Review of a 78-residue minibinder against a cyclic phosphodiesterase-like protein

The target was a cyclic phosphodiesterase-like protein from Candidatus Roizmanbacteria, possibly a single domain of it.

Target sequence: MNFDISLWLIPKKEQEKQIEKTINSLTIKYSVFSFIPHITIYHFGTTSILNDINSFIDKKLAKTHRFNLDFERIDFSDIFTKTLFAKYKINTSLIDLYKTFHNKYKGIKDYQLTPHLSLIYKTNMNKGDKLKEAQNITLPLKITIDRLYVITKKNGDIKIDKDVLQWKIVHKLYLK

Starting binder sequence: DEAIREFKRFAKALLKIFRKAKKSGDFDELVKAAKKLAKDYPEELVAFIYEMLEYVEDGDVTVTNFIRYLERVLKYLD

Structure prediction before any mutation:
Amino acid sequence: MNFDISLWLIPKKEQEKQIEKTINSLTIKYSVFSFIPHITIYHFGTTSILNDINSFIDKKLAKTHRFNLDFERIDFSDIFTKTLFAKYKINTSLIDLYKTFHNKYKGIKDYQLTPHLSLIYKTNMNKGDKLKEAQNITLPLKITIDRLYVITKKNGDIKIDKDVLQWKIVHKLYLK
Amino acid sequence: DEAIREFKRFAKALLKIFRKAKKSGDFDELVKAAKKLAKDYPEELVAFIYEMLEYVEDGDVTVTNFIRYLERVLKYLD
């Protein structure tokens, strides 16, 4: 009954496809596993409240409209979960959605929103390679968020690249 | 570009092996077929096979989930 639970924002299908092609090219080049393009709006950590989260989403967000996010830059770090990623600007739609979850769930997990879309997860990826890829990747300047996915994983958050294979989509909300 | 074409060939071959294993339920045959395939590919792709087989053996990833993974990767490469 305990899962690591995340809520993912998903770009509309055409942009999901475009971004996933970039992710696939990178992950093939650097010999790691691919994953679905996403921006985490909330991460609960390991918890037993999956049914509560799913019910809250269906109840509170039933009439939530899709919204746009503006690309800021591609960045990288030595942190595995922020290996190489696209940053997106915070806007009113994004922060209001985040606050909906934060207001209810900060007692479970006080997640701090840093909106980013990971392009690859690779332990100890060479800094020169990260710099080169960051300069050469082109992403849409504006993405439209049209879905929210509830994601579970056994055995905590990802720690190595193959852990992305354990992510499961267990609930979906399509935004108006 | 040549790395993507090589990965496509590899992924399609691996997908056939996994689909056969799903139908039969025979994990030992999956391992044998995957090891045979590995002889034809670079060490990086061989490591990919063995990392995946480890997760499937441990029950952390199902054969069906890995089939879906390969299908999705192939769909979103040119």

Each effect reported here rests on a computed structure of the complex, and nothing was measured.

Trial 1 made two replacements in the binder, F to I at position 7 in helix 1 and Y to F at position 76 in the C-terminal loop. With both in place, the binder was predicted to bind far more loosely. F7 had rested on the target's I28, while Y76 had lain against the target's K17 and E20 and made a backbone hydrogen bond to N24. The variant could not be placed on the target with confidence, so neither the smaller side chain nor the missing hydroxyl could be singled out. The starting design remained the parent sequence, the best design so far and the basis for the next trial.

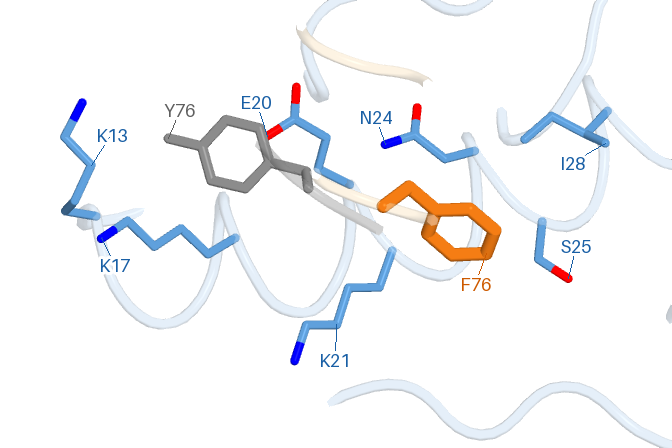
Y to F at position 76 near target K17, E20 and N24, with the old side chain in gray, the new one in orange and target residues in blue. Only one of the repeated predictions is pictured each time, with dashes for its possible hydrogen bonds; only those that persist from model to model count as bonds in the text.

Trial 2 combined V to L at position 61, in the loop before helix 4, with F to A at position 66, in that helix. When introduced into the binder, the pair had little or no effect on predicted binding. V61 had packed against the target's L165, which L61 only grazed. F66 had brushed the target's F33 and L165, and A66 made no lasting contact. The binder's E44 gained a backbone hydrogen bond to the target's S31. Losing the ring at position 66 seemed tolerable, perhaps because it had touched so little. Neither replacement was kept.

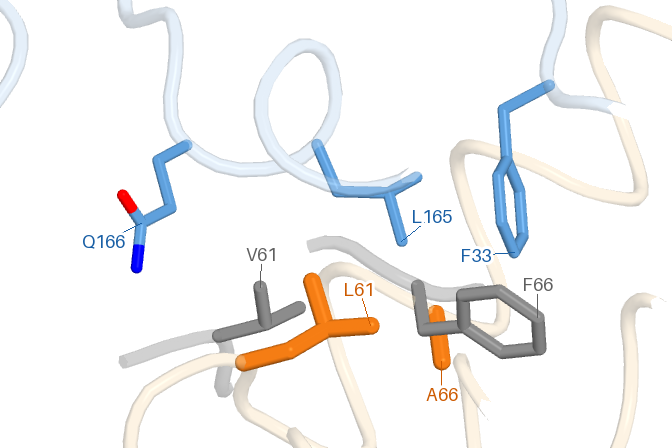
V to L at position 61 and F to A at position 66, with target F33, L165 and Q166.

Trial 3 replaced A with K at position 47 in helix 3. One would expect this variant to bind more tightly than the parent sequence. The alanine had made no stable contact with the target. The lysine lay along the target's S31, hydrogen bonded to its backbone and formed a salt bridge with the target's D161. The binder's F48 also gained packing against S31 and V32 of the target. A positive charge plausibly suited this spot because D161 sat uncomfortably close to the binder's own acidic E51. K47 entered the parent sequence.

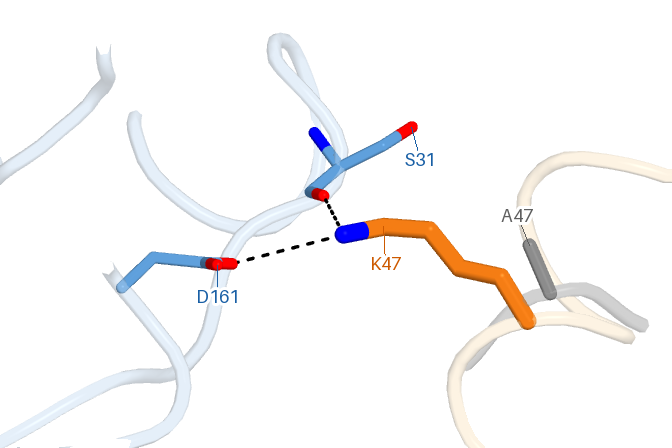
A to K at position 47, with target S31 and D161.

Trial 4 paired E to D at position 44 with F to I at position 48, both in helix 3. Once these were made, the modelled binder held the target more loosely. D44 packed against the target's S31 as E44 had. F48, however, had spanned S31, V32 and F33 in a target loop, and I48 reached only F33. The binder's K47 also lost its packing on S31. The reduced coverage suggested that a broad ring fitted the loop better than a branched side chain, though D44 may have contributed. The pair was dropped.

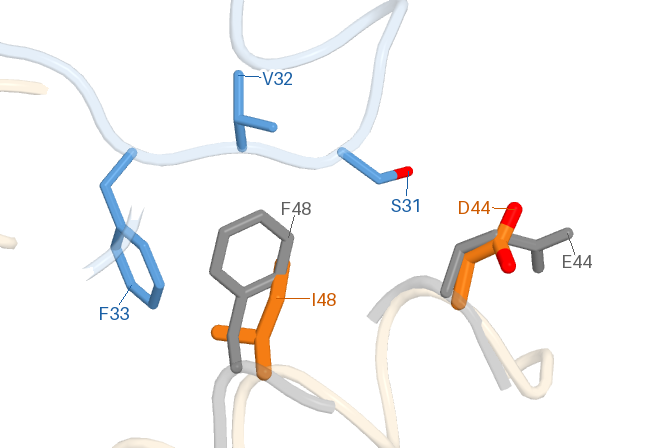
F to I at position 48 and E to D at position 44, with target S31, V32 and F33.

Trial 5 replaced V with R at position 73 in helix 4. In this binder, the replacement was predicted to impair binding severely. V73 had only skimmed the target's N24 and S34. R73 packed on S34, hydrogen bonded to it and to the target's T27, and made a backbone hydrogen bond to N24. The binder's Y69 traded its packing on S34 for a hydrogen bond. The added contacts did not explain the loss, although a long, charged side chain with no acidic partner may have been costly to fit here. V73 stayed.

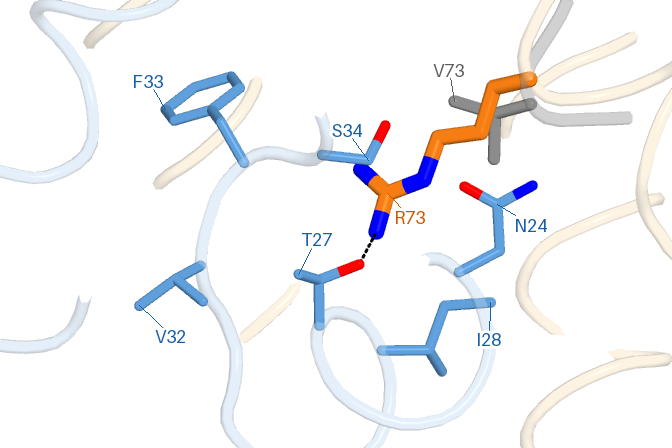
V to R at position 73, with target N24, T27 and S34.

Trial 6 replaced Y with M at position 55 in helix 3. Compared with the parent sequence, the variant was expected to bind more tightly. Y55 had packed against the target's K162, L165 and Q166 and hydrogen bonded to its D163. M55 gave up D163 and Q166, kept K162 and L165, and reached the target's F33. A flexible, nonpolar side chain probably fitted this partly hydrophobic patch well enough to outweigh the lost hydrogen bond. M55 was carried forward alongside K47.

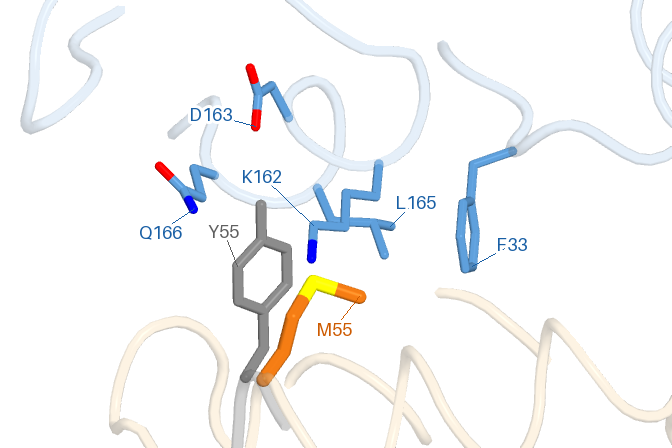
Y to M at position 55, with target F33, K162, D163, L165 and Q166.

Trial 7 combined F to N at position 48 with V to R at position 73. With the two installed, the binder's predicted hold on the target loosened. N48 retained only F33 of the three target loop residues that the phenylalanine had covered, and the binder's M55 lost its contact with F33. R73 hydrogen bonded to the target's N24 and T27 and packed on N24 and S34, where valine had hardly touched. Either replacement could have been responsible, and both were discarded.

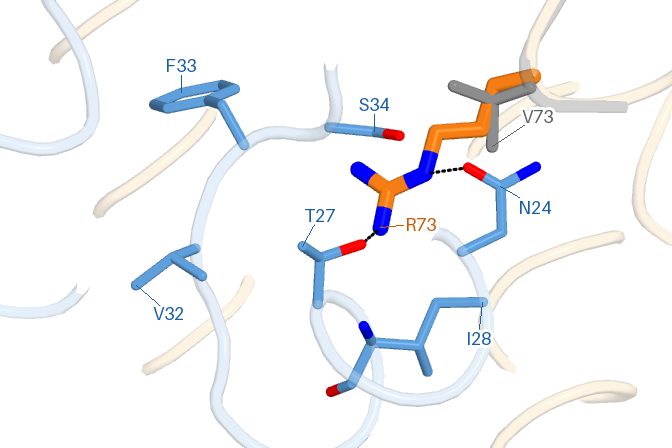
V to R at position 73, with target N24, T27, F33 and S34.

Trial 8 replaced D with E at position 60, in the loop between helices 3 and 4. Introducing it left predicted binding about where it was. Both side chains made only glancing contact with the target's Q166, so the extra methylene preserved the charge and apparently added nothing useful. The parent sequence kept D60.

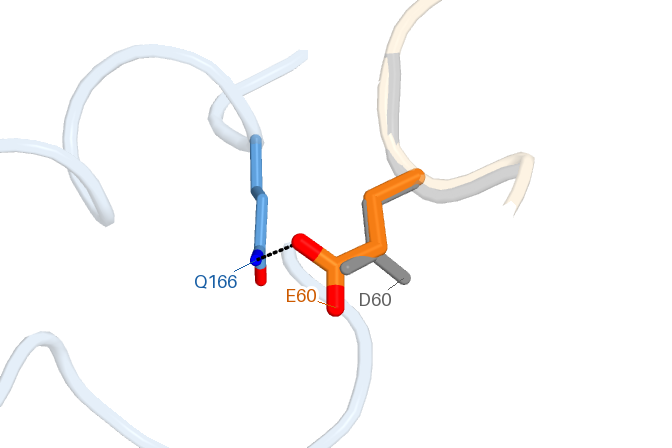
D to E at position 60, with target Q166.

Trial 9 joined D to E at position 60 with V to R at position 73. One would expect weaker binding from this variant than from the parent sequence. E60 now hydrogen bonded to the target's Q166, R73 hydrogen bonded to its T27 and packed on S34, and the binder's D78 gained a backbone hydrogen bond to the target's K21. Since E60 alone had been neutral, the arginine was the likelier cause, though the contacts did not show why. Neither was retained.

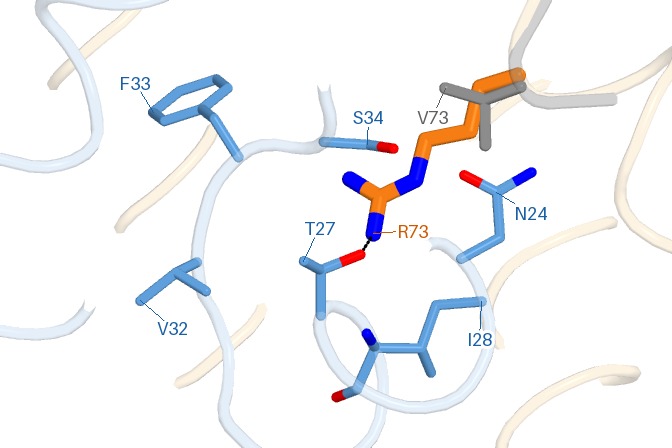
V to R at position 73, with target T27 and S34 and neighbouring N24 and I28.

Trial 10 tested V to R at position 73 alone, now in the parent sequence containing M55. Once it was in place, the binder was computed to bind more loosely, though the drop was smaller than in trial 5. R73 again replaced the valine's faint contacts with a hydrogen bond to the target's T27 and packing on S34. This showed that the arginine was unfavorable by itself in this background too, despite touching more of the target. V73 was kept.

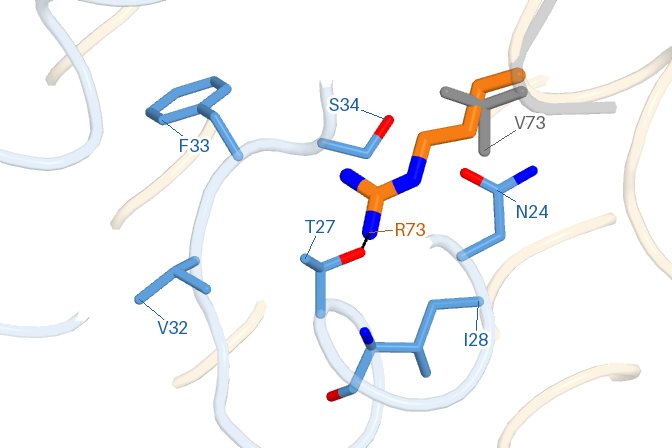
V to R at position 73, with target N24, T27, V32 and S34.

Trial 11 replaced Y with E at position 76. When introduced, it greatly impaired predicted binding. Y76 had lain across K17 and E20 on a target helix, with its backbone hydrogen bonded to N24. E76 kept only the packing on E20 and brought its own negative charge close to that residue. Charge repulsion and the loss of the ring's broad surface probably both counted. The tyrosine remained.

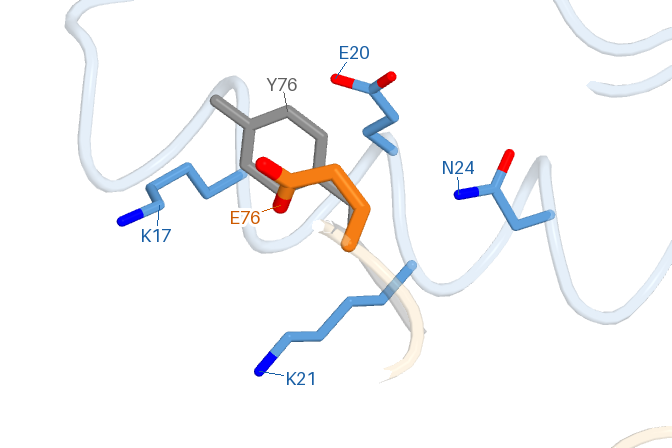
Y to E at position 76, with target K17, E20, K21 and N24.

Trial 12 paired F to N at position 48 with D to E at position 60. This variant was expected to bind more weakly than the parent sequence. N48 again kept the target's F33 but lost S31 and V32. The binder's M55 lost the target's F33 and gained Q166, to which E60 also hydrogen bonded. With E60 neutral on its own, the result pointed to position 48, where asparagine, like isoleucine, seemed too small to cover the target loop. The pair was set aside.

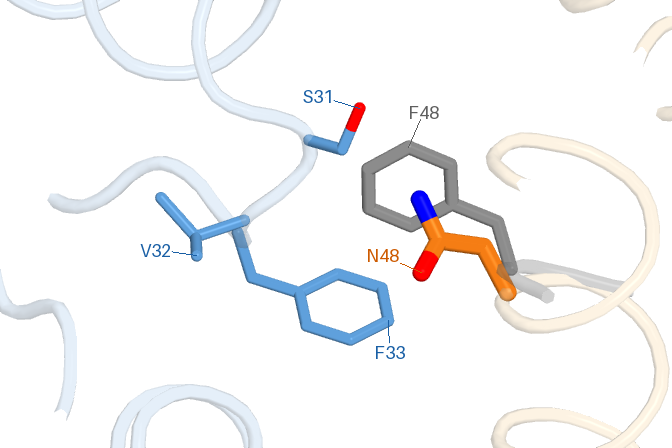
F to N at position 48, with target S31, V32 and F33.

Trial 13 combined E to N at position 44 with F to I at position 66. With both made, the binder was predicted to bind more tightly. E44 had simply packed on the target's S31, whereas N44 hydrogen bonded to it, as suits a neutral amide beside a serine. F66 had packed on the target's L165 in this parent sequence, and I66 made no persistent contact. The binder's V61 gained packing on the target's Q166, while M55 lost F33, suggesting that this contact was dispensable. The new hydrogen bond was a plausible source of the gain, but neither replacement was tested alone. Both joined the parent sequence.

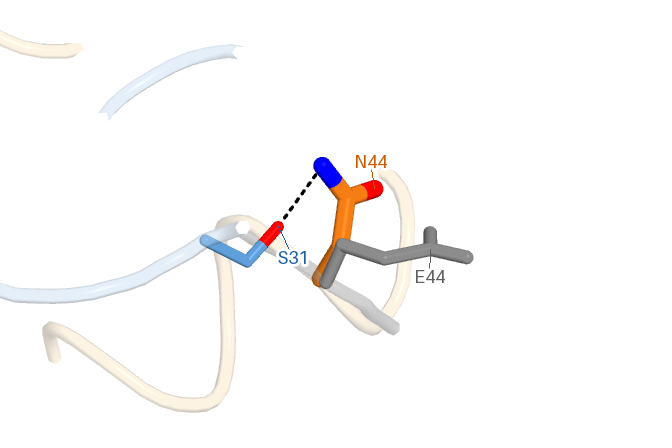
E to N at position 44, with target S31.

Trial 14 made F to M at position 7 and Y to M at position 76. Together they impaired binding in the prediction. M7 preserved the packing on the target's I28. M76 kept the target's E20 but lost K17 and the backbone hydrogen bond to N24. These were the contacts lost in trial 11, this time without a charge clash, which suggested that the tyrosine itself mattered, although an effect of M7 could not be excluded. Neither was carried forward.

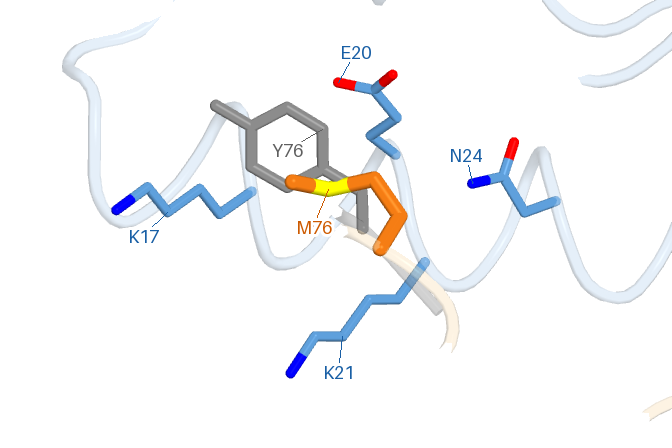
Y to M at position 76, with target K17, E20, K21 and N24.

Trial 15 replaced Y with F at position 69 in helix 4. One would expect the variant to bind far more weakly than the parent sequence. Y69 had packed against the target's F33, S34 and L165 and hydrogen bonded to the backbone of S34. The variant settled into a different pose, with F69 against the target's I28. Since only a hydroxyl had been removed, its hydrogen bond probably helped fix the binder's orientation. Y69 was retained.

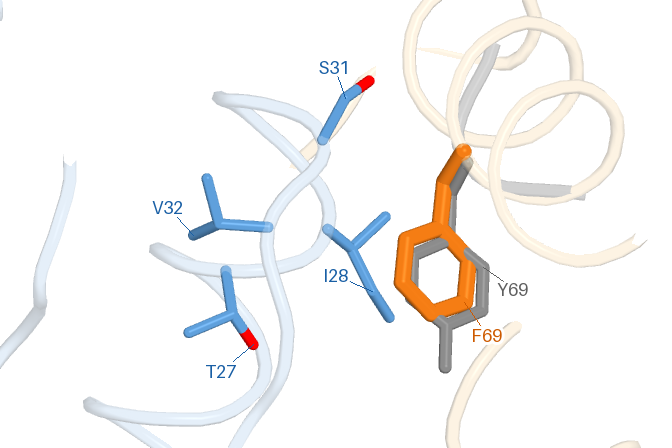
Y to F at position 69, with the old binder laid onto the new pose and target T27, I28, S31 and V32.

Trial 16 combined M to L at position 52 in helix 3 with G to W at position 59 in the following loop. Once both were introduced, the modelled binder bound much more loosely. L52 packed on the target's F33 as M52 had. Where glycine had made no stable contact, W59 lay against the target's K162, D163 and Q166, but the binder's D60 and V61 both lost their packing on Q166. The binder's R72 also came close to the target's like-charged K13. The tryptophan may have crowded its neighbours or distorted a turn that needed glycine, but its effect was not separated from that of L52. Both were dropped.

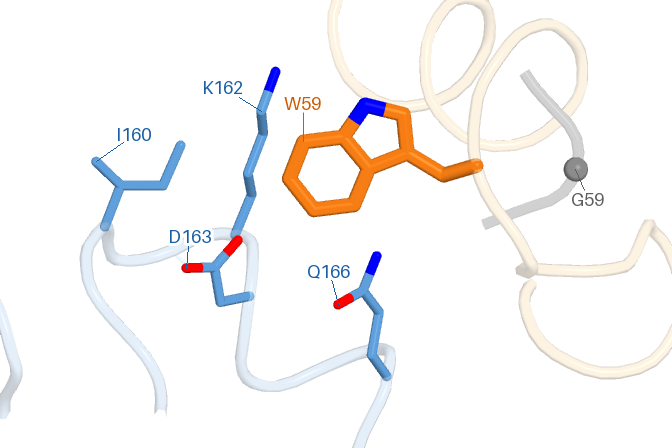
G to W at position 59, with target I160, K162, D163 and Q166.

The best design overall came from trial 13 and carried E to N at position 44, A to K at position 47, Y to M at position 55 and F to I at position 66. It had a confidently modelled interface and was predicted to bind far more tightly than the starting design.

Final binder sequence: DEAIREFKRFAKALLKIFRKAKKSGDFDELVKAAKKLAKDYPENLVKFIYEMLEMVEDGDVTVTNIIRYLERVLKYLD

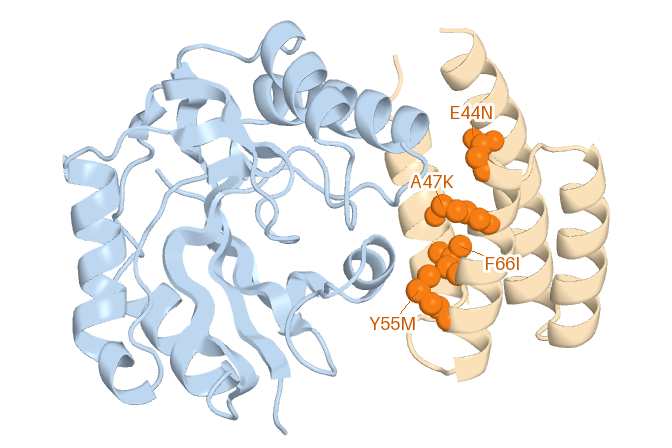
The whole final complex, with the target in pale blue, the binder in pale orange and the side chains that differ from the start as orange spheres.

The predictions favored a binder that gripped the target loop from S31 to S34. That meant a broad aromatic ring at binder position 48, tyrosine with its hydroxyl at 69, and lysine at 47, whose hydrogen bond to the S31 backbone persisted in the final model although its salt bridge did not. Asparagine at 44 was favored in combination with isoleucine at 66. Against the target's K162 and L165, methionine at 55 did better than tyrosine, and against its K17 and E20, every variant lacking tyrosine at 76 did worse. The final model also had nonpolar F7 and L77 on the target's I28 and M52 on its F33, with salt bridges from the binder's E54 to K162 and from its R72 to E16 and E20, though none of these was tested alone.

The predictions disfavored arginine in place of the small valine at 73, an acid at 76, smaller side chains at 48, and tryptophan at 59 together with leucine at 52. Position 60 accepted either acid. Added contacts alone were a poor guide, since several variants that made new hydrogen bonds were still predicted to bind more weakly.